# Minibinder variants against the Fe-S cluster assembly protein HesB

The target was HesB, an Fe-S cluster assembly protein from Actinomycetota.

Target sequence, possibly a single domain of the protein: MLTLTDTAADIVKQIADQVPDADASGLRISTTEQGAETGLTLTAAAVPEPGDQVLDEHGARVFLDETAAAILDDKVLDAQVQPDGAVAFDVAQQS

Starting minibinder, 92 residues: SKRYRFYPTVILDKKDPKKIMLAVPVAKEGGEGPVSAKVEIVPPEEAKKILEKAIKEWEELVKKYGDRYKVELEMLKEVLKKVEKEIERRRQ

Folding the sequences together gives this model.
Amino acid sequence: MLTLTDTAADIVKQIADQVPDADASGLRISTTEQGAETGLTLTAAAVPEPGDQVLDEHGARVFLDETAAAILDDKVLDAQVQPDGAVAFDVAQQS
Amino acid sequence: SKRYRFYPTVILDKKDPKKIMLAVPVAKEGGEGPVSAKVEIVPPEEAKKILEKAIKEWEELVKKYGDRYKVELEMLKEVLKKVEKEIERRRQ
């Protein structure tokens, strides 16, 4: 199951706050197949889609489509906040 | 295939109409493709500059490594068109 660092959880909550009037918003990670490669897309979503894996770490909600859930099952989502306010997300192996 | 990479996307934020959320994959030299993404909540004019810089970087990756980076380049161009449309809409 994908896990979040404390920093990533905080940023996920901030991204979810961009969705107006949504109590159950979160960061959605979905997939697109392009030949032999899978693309991961990050969006702010008001609700999970049917069939999504839903993670909730202290109010930080992440919604994973089935393929993203499989790809990220043994991973950690980390984030770094940069001085200009930008956020870099990284995916790493669980130790 | 277990290969994956982040694709660019943009979300127009109705809560703060002065800013948009932009997610741009981080270019990684060496051909493995990006496993990280930079998320920015910025004015559309700033997002356009970020996208133009990213497109130049990805054009060089396509030149060096070929078609494996072409999908992201095309998606960056599509996202730029969406941002340019939003800039024009806000002028009215």

The site lay mainly on two stretches of target strand, E37 to A44 and A86 to V91. It also included a helix bearing I15, D17 and Q18, and the loop residues V19 and P20 that follow it. All structures and outcomes here were computed, and none was confirmed by experiment. Every mutation was made in the binder, and the starting design was the first running best.

## Trial 1: V35P

Per the model, binding after V35P moved downward relative to the running best. Binder V35, in a loop, had made a backbone hydrogen bond with target V91. With proline there, the binder could not be placed reliably on the target, so the cause remained unclear. The starting design was retained.

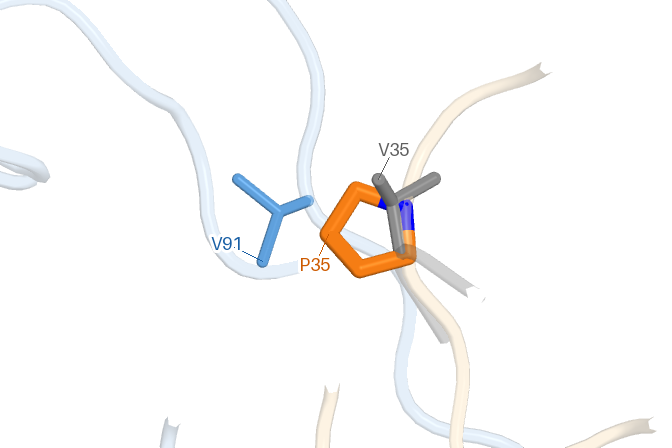
V35P beside target V91, with the old side chain in gray, the new one in orange and the target in blue. In every panel, a dashed line is a polar contact in that particular model; the description keeps to bonds found in a majority of the models.

## Trial 2: V71Y

The bottom line on V71Y was poorer predicted binding. V71, in the binder's second helix, had rested against target Q34. The much larger tyrosine may have been hard to accommodate, but there was no trustworthy model of the complex to check this against. Valine stayed.

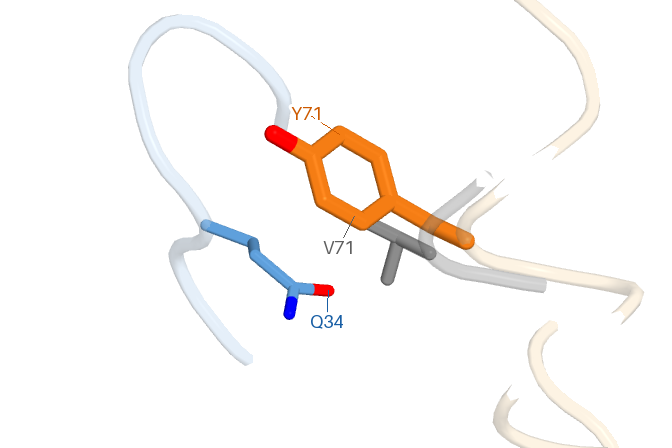
V71Y shown with target Q34.

## Trial 3: D13P

With D13P in place, the binder was predicted to roughly match the running best. Aspartate and proline alike only grazed target Q18 from this loop position, which may explain why removing a charge and restricting the backbone mattered little. Binder I41 lost its contact with target Q18 at no evident cost. The mutation was not kept.

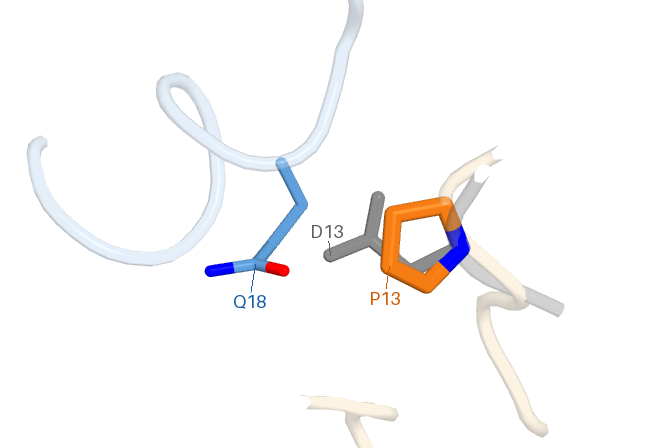
D13P shown with target Q18.

## Trial 4: I11N

Under I11N, modelled binding to the target was far better. Isoleucine, in the binder's second strand, had lain against target T43 and A44. Asparagine preserved both contacts and added a hydrogen bond to the backbone of A44. An exposed strand backbone offers polar groups that an amide can pair with and a hydrocarbon cannot, which probably accounted for the gain.

Elsewhere, binder D13, M21 and M75 came into contact with target P20, L42 and Q34, respectively, while binder R3 lost its backbone hydrogen bond with target T38. The I11N variant became the running best.

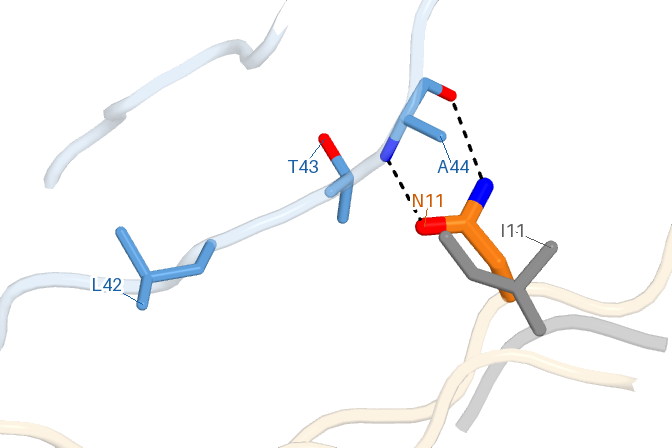
I11N alongside target L42, T43 and A44.

## Trial 5: R3S

Here R3S was examined, and predicted binding was essentially unaffected by it. In the running best, this loop arginine only brushed target E37 and T38, and serine kept a marginal contact with T38. The arginine's charge therefore seemed dispensable. Farther along the binder, T9 and K15 gained hydrogen bonds while N11, K15 and M21 lost some packing. R3 was retained.

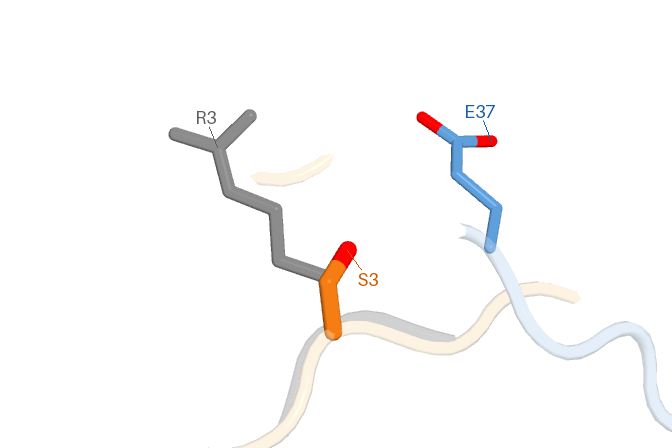
R3S shown with target E37.

## Trial 6: F6Y

Binding to the target after F6Y was greatly reduced, at least in prediction. F6, in the binder's first strand, had nestled against the hydrophobic target residues L40, L42 and V91. Tyrosine kept the leucines but lost V91, and binder N11 stopped packing against target T43 and A44. The added hydroxyl was probably a poor fit for this nonpolar patch, since it needs extra room and is costly to bury without a partner. Phenylalanine stayed.

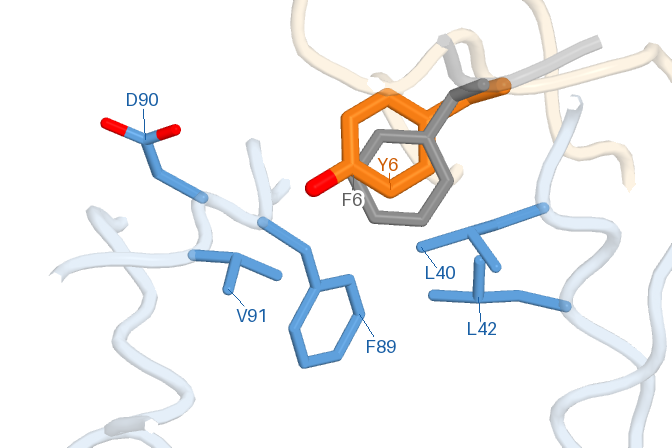
F6Y among target L40, L42, F89, D90 and V91.

## Trial 7: K38I

Per the model, binding after K38I moved neither up nor down to any real extent. K38, in the binder's fourth strand, had formed a salt bridge with target D84 and touched A86, whereas isoleucine leaned on target A88. Among other shifts, binder K2 gained a salt bridge with target E33. Either the gains offset the losses, or the original salt bridge was worth little. K38I was not carried forward.

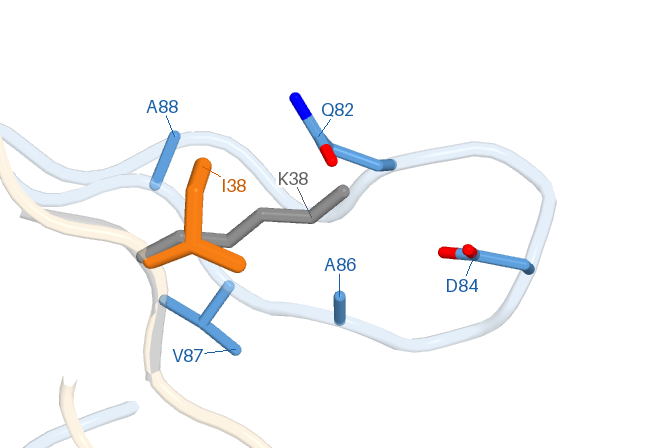
K38I with target Q82, D84, A86, V87 and A88.

## Trial 8: N11V

For N11V, the bottom line was much poorer computed binding. Valine still touched target T43, but asparagine's packing and hydrogen bond with target A44 both disappeared, and the binder shifted on the target. Valine generally suits strands, yet like the original isoleucine it has no polar side-chain group. This supported the inference that the amide was what counted, and N11 was kept.

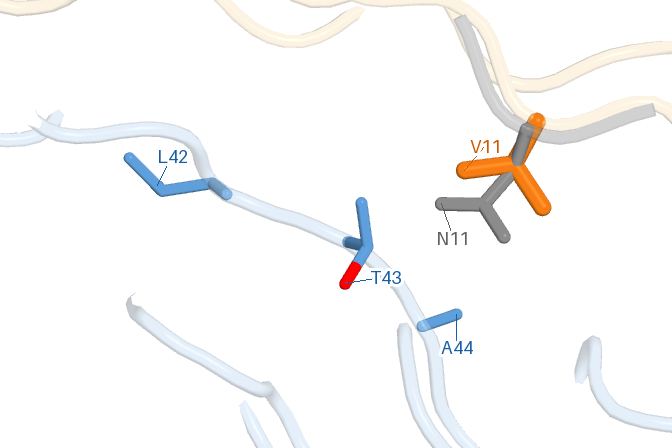
N11V beside target L42, T43 and A44.

## Trial 9: F6L

With F6L in place, the binder was predicted to underperform the running best by a wide margin. Leucine reached only target L40, giving up the contacts that phenylalanine had made with L42 and V91, and the binder settled in a different position. Hydrophobicity alone was apparently insufficient. Together with F6Y, this suggested that the patch needed both the reach of an aromatic ring and a nonpolar tip. F6 remained.

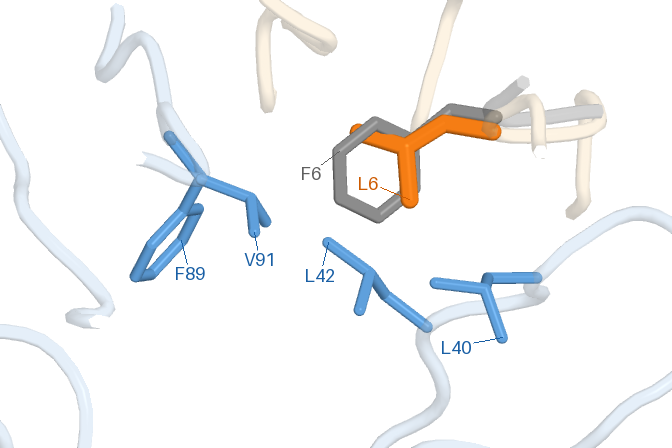
F6L among target L40, L42, F89 and V91.

## Trial 10: A37G

Under A37G, predicted binding was far worse. Both residues made the same backbone hydrogen bond from the binder's fourth strand to target F89, so the direct contacts did not explain the drop. Glycine is flexible and a poor strand former, and it may have loosened this segment. In keeping with that, the neighboring binder S36 no longer packed against target D90. Alanine was retained.

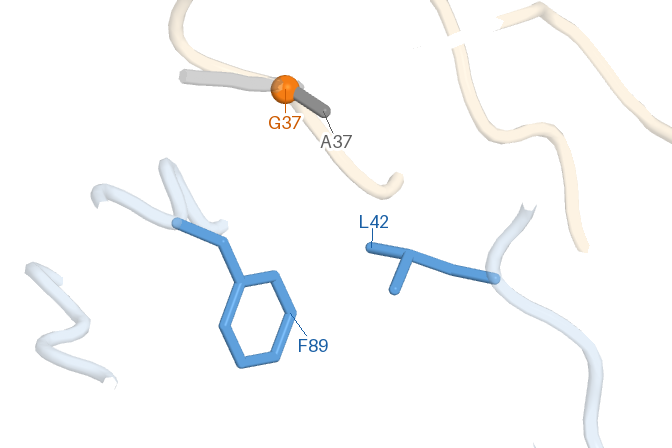
A37G shown with target L42 and F89.

## Trial 11: V35P

Here V35P was examined again, now on the design carrying I11N, and modelled binding was enhanced by it. In this background, valine had only skimmed target F89, D90 and V91, whereas proline made a backbone hydrogen bond with V91. Proline has no backbone NH to donate, but its ring may have held the loop so that its carbonyl could accept the bond.

Binder Y4 also gained contacts with target T38 and K75, and binder K14 with target Q18, while some packing against target P20 and L42 was lost. The contrast with trial 1 suggested that a mutation's value can depend on the rest of the design. V35P joined I11N in the running best.

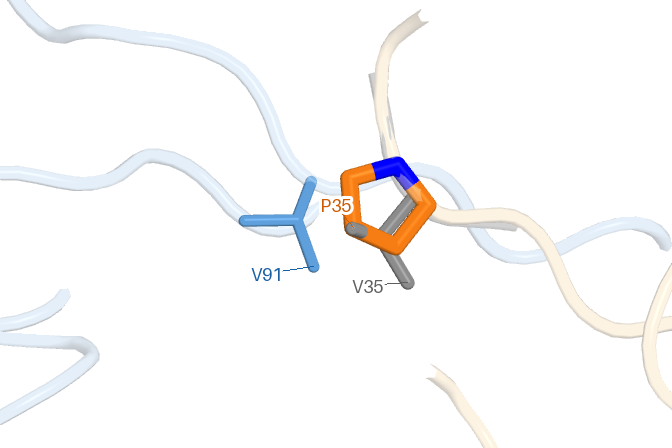
V35P shown next to target V91.

## Trial 12: N11P

After N11P, expected binding to the target was sharply reduced. Proline made only glancing contact with target T43 and lost both the packing and the hydrogen bond at A44. Binder K15 also lost its hydrogen bonds to target D17 and Q18. Like isoleucine and valine, proline lacks a side-chain amide, and it may additionally have distorted the strand leading into that loop. Asparagine stayed.

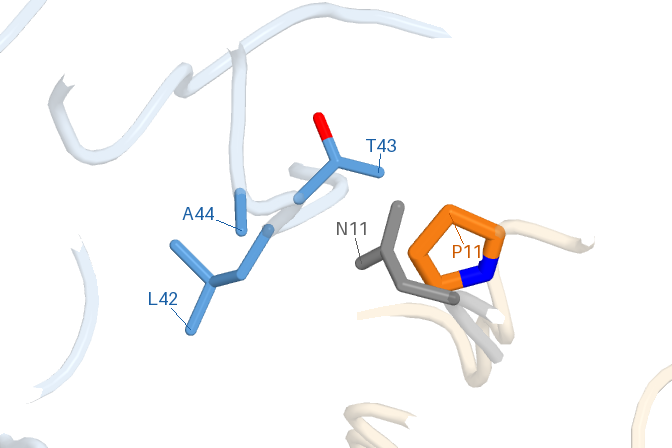
N11P with target L42, T43 and A44.

## Trial 13: K15D

Per the model, K15D moved binding downward from the running best. The loop lysine had hydrogen-bonded to the backbones of target D17 and Q18 and lain against Q18, while aspartate made no lasting contact with the target. A short, negative side chain was plausibly unwelcome near the acidic D17 and the carbonyls exposed at the end of the target helix. The mutation was dropped.

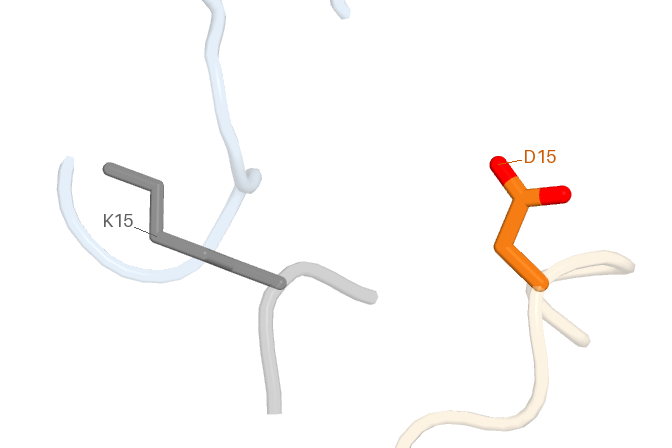
K15D, with the old binder overlaid on the new pose and no target residue near enough to draw.

## Trial 14: K14L

The bottom line on K14L was improved predicted binding. The loop lysine had packed against target Q18, and leucine only grazed Q18 and P20, so its own contacts did not account for the gain. Its binder neighbor K15, however, gained packing against target D17, V19 and P20. Leucine may thus have acted indirectly, letting the loop sit more snugly at the end of the helix. K14L was added to the running best.

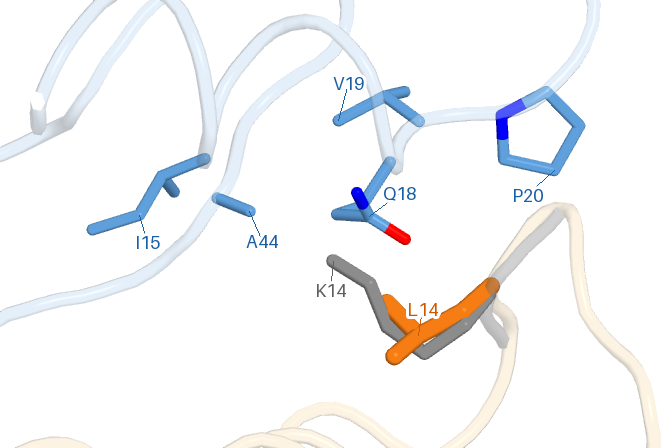
K14L with target I15, Q18, V19, P20 and A44.

## Trial 15: S1M

With S1M in place, the binder appeared in the model to underperform the running best. Neither serine nor methionine at the binder's N terminus engaged the target consistently, and the contacts offered no explanation. Serine was kept.

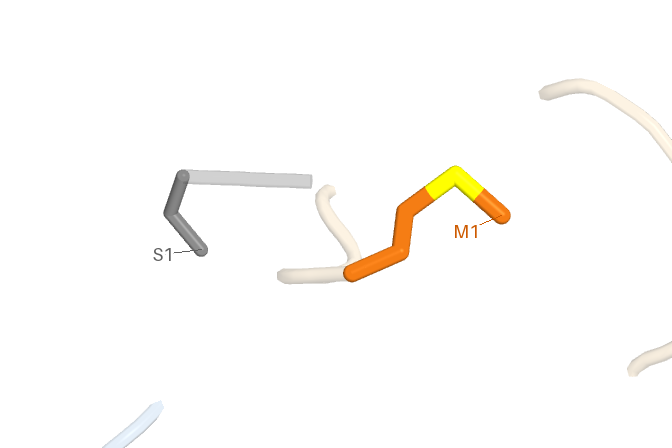
S1M, with the old binder superimposed on the new pose and no target residue within drawing range.

## Trial 16: K15H

Under K15H, computed binding was about the same. Histidine kept the backbone hydrogen bond and packing with target Q18 but gave up lysine's contacts with D17, V19 and P20. Binder L14 now rested against target Q18, perhaps compensating. Set beside K15D, this suggested that staying engaged with Q18 mattered more than having lysine in particular. K15H was not adopted.

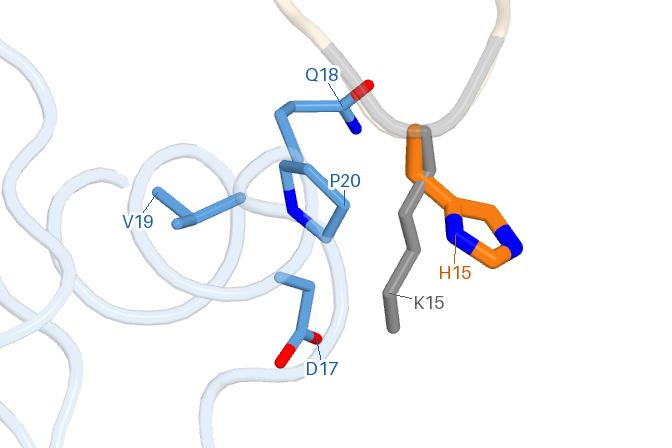
K15H beside target D17, Q18, V19 and P20.

## The best design

The best design overall carried I11N, K14L and V35P. It was predicted to bind far better than the start, and its interface was modelled with confidence.

Final sequence: SKRYRFYPTVNLDLKDPKKIMLAVPVAKEGGEGPPSAKVEIVPPEEAKKILEKAIKEWEELVKKYGDRYKVELEMLKEVLKKVEKEIERRRQ

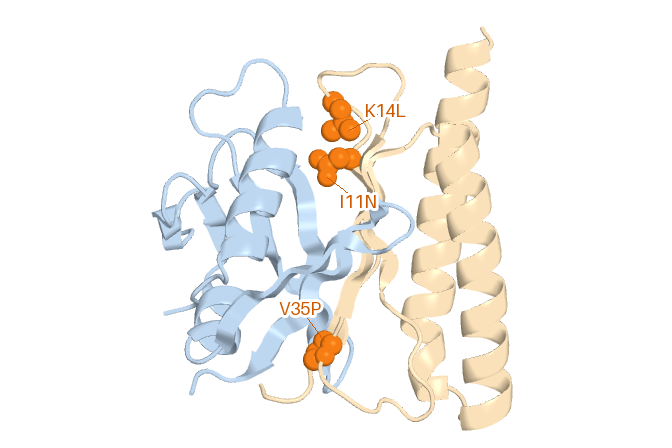
The whole final complex, with the target in pale blue, the binder in pale orange and the side chains that differ from the start as orange spheres.

## What HesB wants from a binder

The predictions favored a binder that paired its backbone with both target stretches. Binder R3, R5 and Y7 bonded along target T38 and L40, while binder P35, A37 and V39 bonded to target V91, F89 and V87. Alanine at 37 was much preferred to glycine, and proline at 35 helped in the design carrying N11 but hurt in the starting one.

Among binder side chains, the clearest preferences were for phenylalanine at 6, spanning target L40, L42 and V91, and asparagine at 11, hydrogen-bonding to the backbone of target A44. Near the target helix, the predictions favored leucine over lysine at binder position 14, and lysine or histidine at 15. Positions 3, 13 and 38 each tolerated the one substitution tried.

The predictions argued most strongly against tyrosine or leucine at binder position 6, nonpolar residues at 11 and glycine at 37. They also disfavored aspartate at 15 and, for reasons the contacts left open, tyrosine at 71 and methionine at 1.